# An antibody Fv against ribosomal protein bS16

The starting design was an antibody Fv placed against a strand and neighbouring helices of bS16, a small ribosomal subunit protein from the Terrabacteria group. Structures and binding effects alike were evaluated in silico, not measured.

Target: MAVRIRLKRFGAKKQPSYRFVVADSREARNGKYIEALGYYNPMTEPATIVVDAEKTREWIKNGALPTESVRMLLVRAGIWDQVKGGRREGSPAKAAEMAAPNATATEAGRPPEA

Starting design: VH: QVQLQESGPGLVKPSETLSLTCTVSGGSISRGIFGLGWIRQPPGKGLEWIGSIFVNVFTDYNPSLKSRVTISVDTSKNQFSLKMNSMTAADTAVYYCARMLTEPGNPFGVVYYKAFDYWGQGTLVTVSS VL: QSALTQPPSVSGAPGQRVAISCTGSSANIGAGSYVHWYQQLPRTAPKLLIYGNNKRPSGVPDRFSGSQSGTSASLVITGLQPEDEADYFCQSRDSSLSALVFGTGTKVTVL

Binder residues are marked HC (heavy chain) or LC (light chain) and numbered sequentially along each chain. Unmarked residues belong to the target.

CDR-H3 ran along the strand, with HC F108, HC V110 and HC Y112 making backbone hydrogen bonds to I49, V51 and A53. HC N106 held the backbone of R76 and A77, HC F54 rested on V50, and the light chain faced the helix bearing E54, R57 and E58. This design was the first running best.

## CDR-H1 and CDR-H3

HC I33L yielded a binder predicted to grip the target about as firmly as the running best. Isoleucine had grazed V50, and leucine only brushed T48 and V50. The change was not kept.

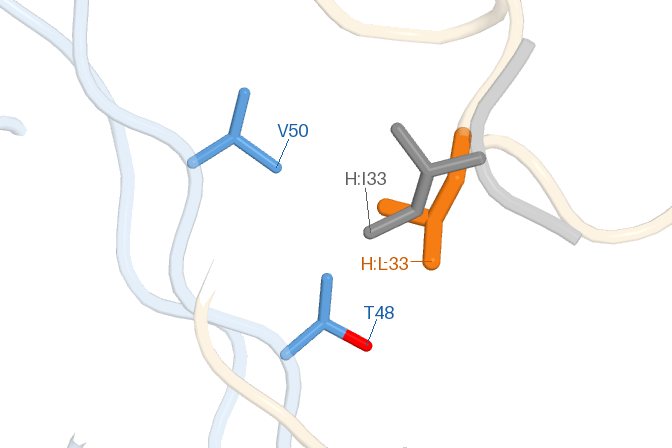
HC I33L beside T48 and V50, with the old side chain gray, the new one orange and target residues blue. Here and below, any dashes link polar atoms that lie close in one sampled model; the discussion ignores those that don't recur across predictions.

Computed for HC P107E: much tighter binding. Proline had skimmed P46, while glutamate made no lasting contact. E54 exchanged its contacts with HC K114 and LC H36 for bonds to LC Y34 and LC R93. These trades did not readily explain so large a gain. The mutant became the running best.

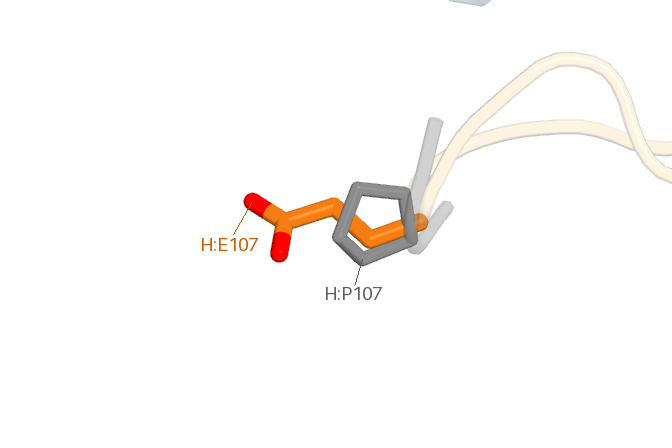
HC P107E, with no target residue near enough to be drawn.

Next to the running best, the HC G109K, HC Y112F and HC K114P mutant was predicted to bind far worse. The pose shifted, and the HC K114 salt bridge to D52 vanished along with backbone bonds to V51, A53 and A77. Losing a flexible glycine or adding a rigid proline may have distorted the loop.

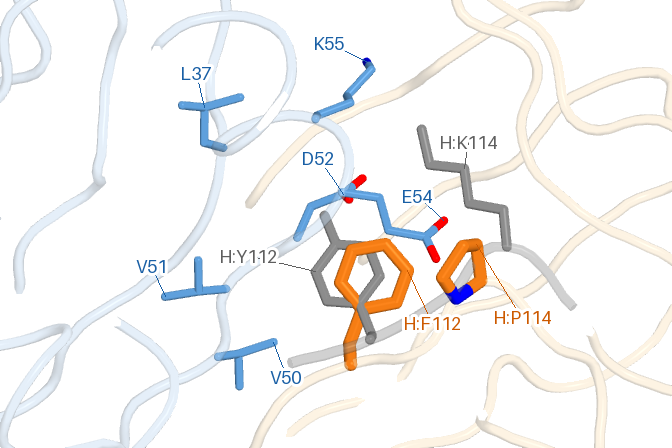
HC Y112F and HC K114P with L37, V50, V51, D52, E54 and K55.

HC G105V was roughly neutral for modelled binding. Glycine had lightly touched A77, G78, I79 and Q82, whereas valine settled on G78. The shifted pose gained hydrogen bonds to R19 and L37 but lost one to A77 and a salt bridge to E54, perhaps an even exchange. Glycine stayed.

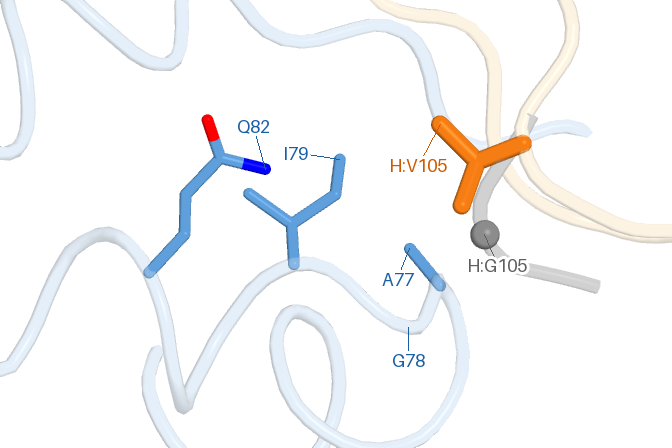
HC G105V with A77, G78, I79 and Q82.

## The flanking loops

HC V57M, HC F58L and LC G32E yielded a binder expected to grip less firmly than the running best. In a shifted pose, the glutamate formed a salt bridge with R57 and the leucine reached the target's C-terminal stretch, but methionine gave up valine's contact with Y39. Adding a complementary charge did not guarantee a net gain.

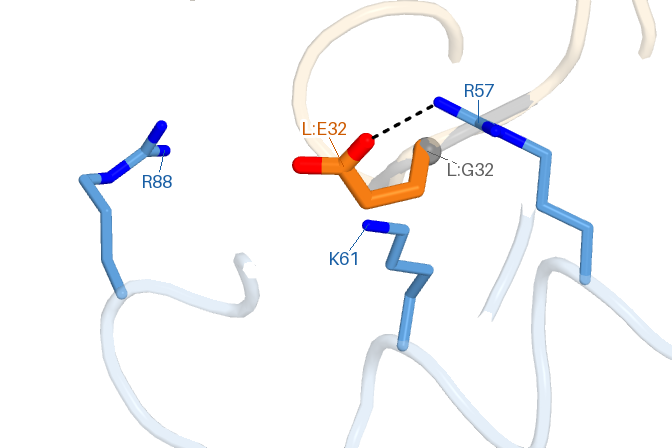
LC G32E with R57, K61 and R88, the old binder overlaid on the new pose.

Computed for HC G32N, HC N56G and LC S33A: weaker binding. These positions lost faint contacts with V50, Y39, E54 and E58, and as the binder moved, LC R93 let go of E54 and K55. No single change could be blamed.

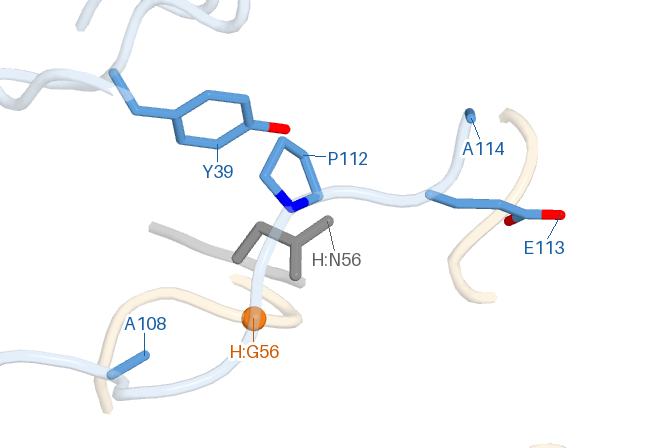
HC N56G with Y39 and the target's A108, P112, E113 and A114.

## The central strand and adjoining helices

Next to the running best, the HC V110F, HC V111L and HC Y112F mutant was predicted to bind better. The backbone pairing survived a shift in pose. Leucine retained valine's contacts with A53, I79 and Q82 and also reached V51 and V83, so the longer side chain may have filled this largely nonpolar patch more fully, though it was never tested alone. All three changes were carried forward.

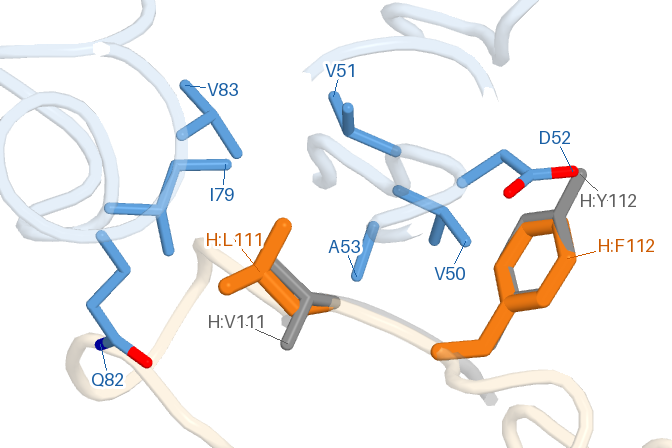
HC Y112F and HC V111L with V50 to A53, I79, Q82 and V83.

Pairing HC I33M with LC R93F was strongly unfavorable for computed binding. Methionine lay more closely against T48 and V50, but phenylalanine could not replace arginine's salt bridge to E58. The lost charge pair plausibly outweighed the added packing.

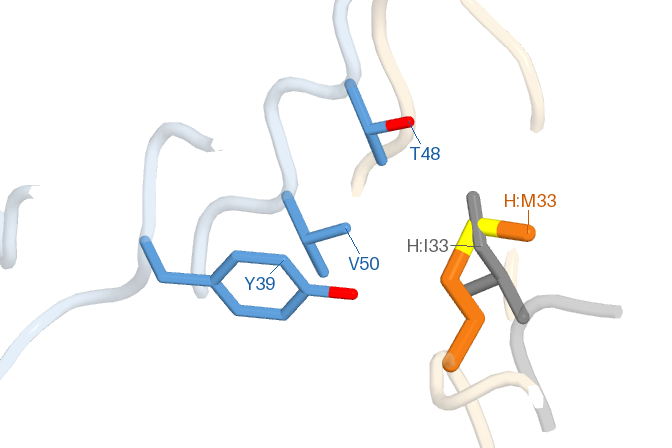
HC I33M with Y39, T48 and V50.

HC G105V, HC N106Y and LC H36R yielded a binder predicted to grip far less firmly than the running best. Arginine made a salt bridge with E54 and valine met G78 and I79, but tyrosine lost asparagine's hydrogen bonds to the R76 and A77 backbone. A small amide suits the exposed carbonyls at a helix end, making its removal a likely cost.

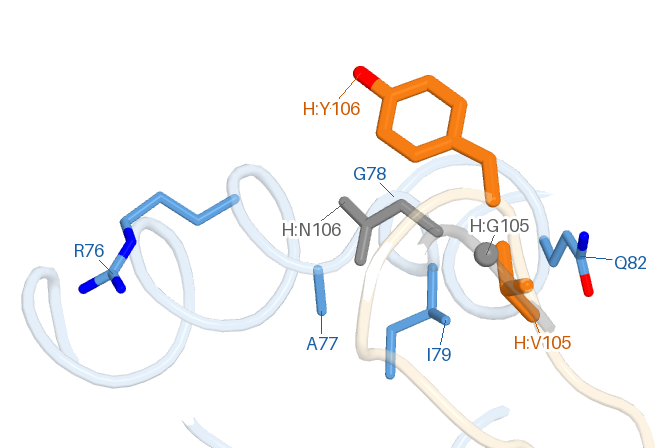
HC N106Y and HC G105V with R76 to I79 and Q82.

Computed for LC G32P with LC Y34G: much weaker binding. Proline leaned on the helix but lost a backbone bond to R57, and glycine abandoned tyrosine's contacts with A53, E54 and R57. The pose moved and HC N106 lost bonds to R76 and A77, suggesting that the disturbance spread to CDR-H3.

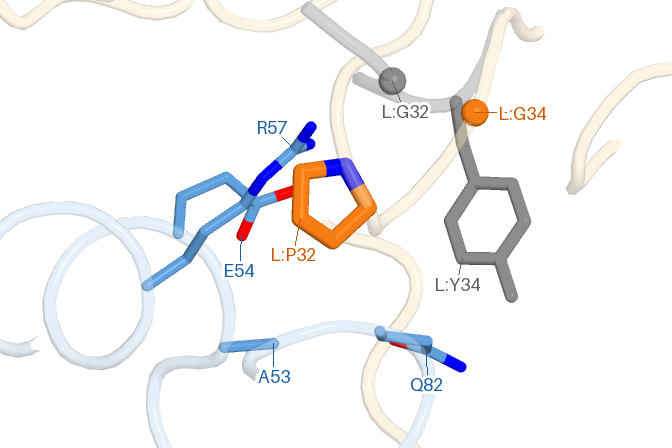
LC G32P and LC Y34G with A53, E54, R57 and Q82, the old binder overlaid on the new pose.

Next to the running best, the HC G109Y and HC Y113G mutant bound far worse in the model. The new tyrosine engaged P46 and the I49 backbone, while the removed one left A53. HC N106 again lost hydrogen bonds in a shifted pose, possibly because the loop had changed shape.

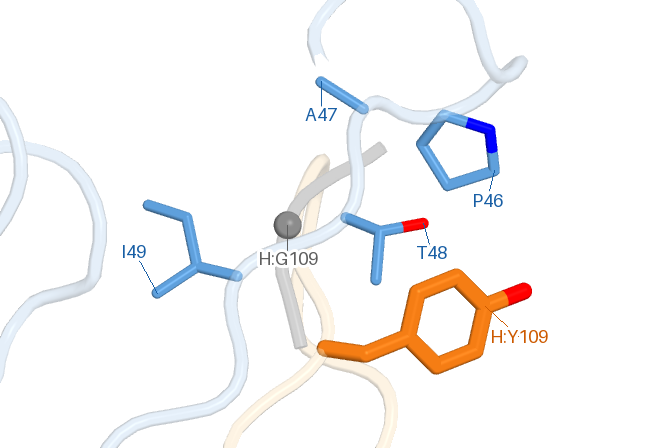
HC G109Y with P46 to I49, the old binder overlaid on the new pose.

HC K114S with LC Y34S was about neutral for predicted binding and was not kept. Both serines still contacted E54, but the D52 salt bridge and tyrosine's contacts with A53 and R57 disappeared. Those interactions were apparently less important than they looked.

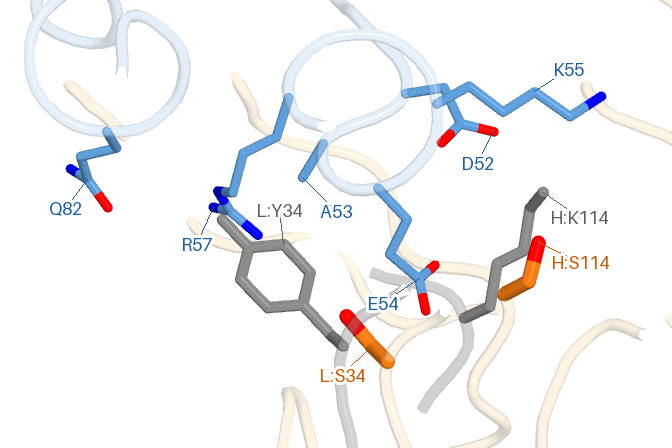
LC Y34S and HC K114S with D52 to K55, R57 and Q82.

## CDR-H2 and the helix contacts

HC V57W and HC K114D yielded a binder expected to grip about as firmly as the running best. Tryptophan extended valine's Y39 contact across A36, L37 and G38, while aspartate replaced a salt bridge with a like charge beside D52. The effects may have cancelled, and neither change was kept.

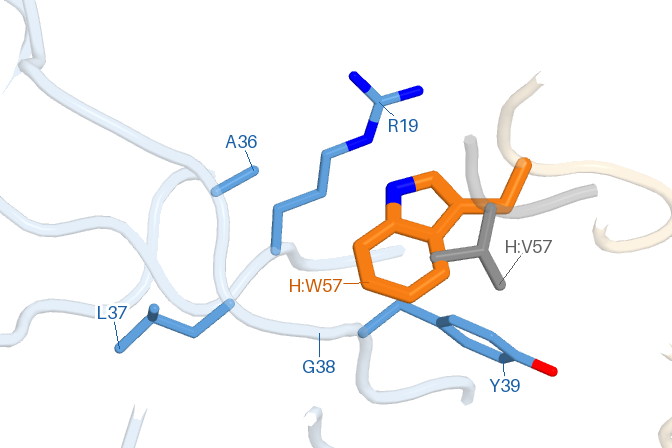
HC V57W with R19 and A36 to Y39.

Computed for HC F54I with LC S33T: much weaker binding. Threonine, like serine, only skimmed the helix, but isoleucine lost the contact with V50. The aromatic ring was probably needed to reach that hydrophobic side chain.

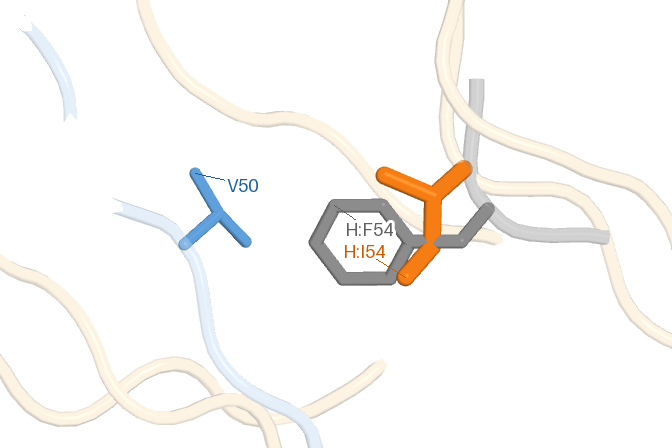
HC F54I with V50.

Next to the running best, the HC F58S and LC S33N mutant was predicted to bind better. Neither position made firm contact before or after, but a shift brought HC I33 onto T48 and HC D60 into a salt bridge with K55. That bridge had also appeared in losing mutants, so the cause remained uncertain. Both changes were carried forward.

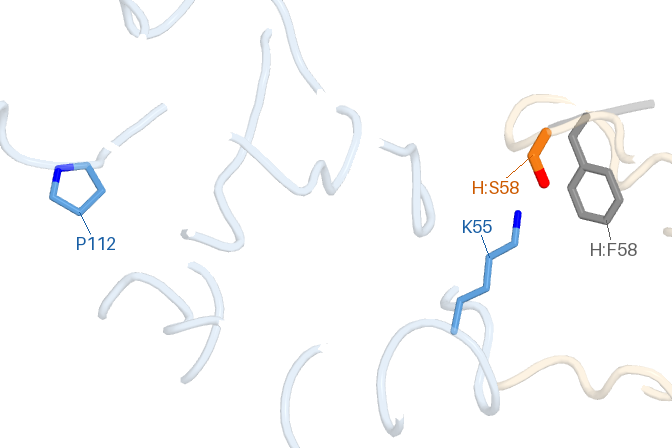
HC F58S with K55 and the target's P112.

Combining HC N106Y, HC K114R and LC Y34R was strongly unfavorable for modelled binding. HC R114 preserved lysine's contacts, but LC R34 placed a positive charge near R57, and tyrosine again lacked asparagine's side-chain bonds to R76 and A77. Either the repulsion or the lost bonds could have contributed.

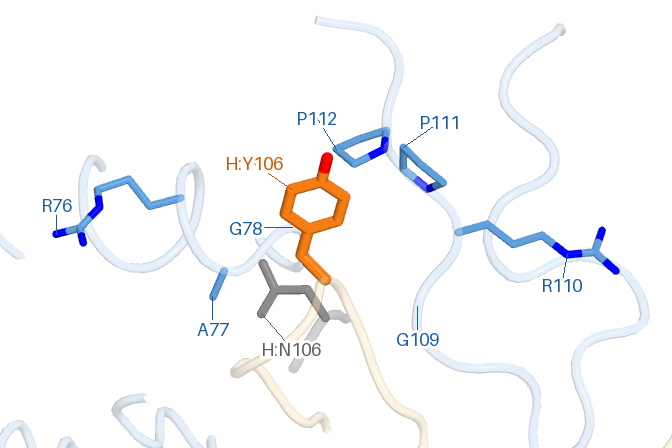
HC N106Y with R76 to G78 and the target's G109 to P112, the old binder overlaid on the new pose.

## The whole interface

The best design carried HC F58S, HC P107E, HC V110F, HC V111L, HC Y112F and LC S33N. It was predicted to bind far better than the start, with a confidently modelled interface.

Final design: VH: QVQLQESGPGLVKPSETLSLTCTVSGGSISRGIFGLGWIRQPPGKGLEWIGSIFVNVSTDYNPSLKSRVTISVDTSKNQFSLKMNSMTAADTAVYYCARMLTEPGNEFGFLFYKAFDYWGQGTLVTVSS VL: QSALTQPPSVSGAPGQRVAISCTGSSANIGAGNYVHWYQQLPRTAPKLLIYGNNKRPSGVPDRFSGSQSGTSASLVITGLQPEDEADYFCQSRDSSLSALVFGTGTKVTVL

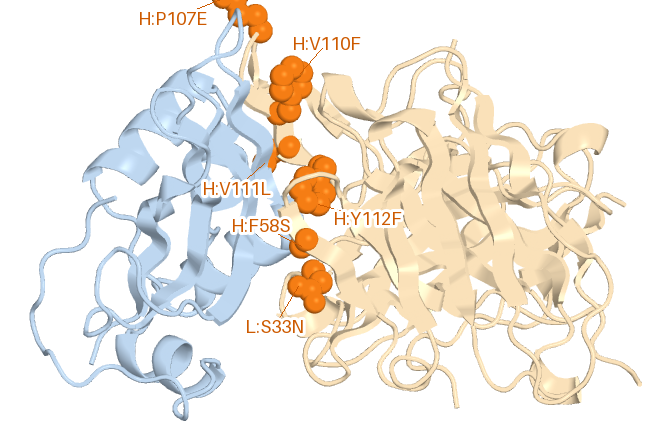
The final complex, with the target pale blue, the binder pale orange and changed side chains as orange spheres.

The predictions favored a CDR-H3 whose backbone paired with I49, V51 and A53, carrying hydrophobic side chains at HC F108, HC F110, HC L111 and HC F112. Around it, they favored a small amide at HC 106 for the helix end, an aromatic ring at HC 54 over V50, and a positive charge at LC 93 opposite E58. These preferences were inferred from contacts and combined changes. Only glutamate in place of proline at HC 107 improved predicted binding as a lone change, and it did so without steady contact.

The modelled interface tolerated serine at HC 114 and LC 34. The predictions argued against bulky replacements for HC G109 or HC N106, a positive charge at LC 34 beside R57, and extra packing gained at the expense of CDR-H3's hydrogen bonds.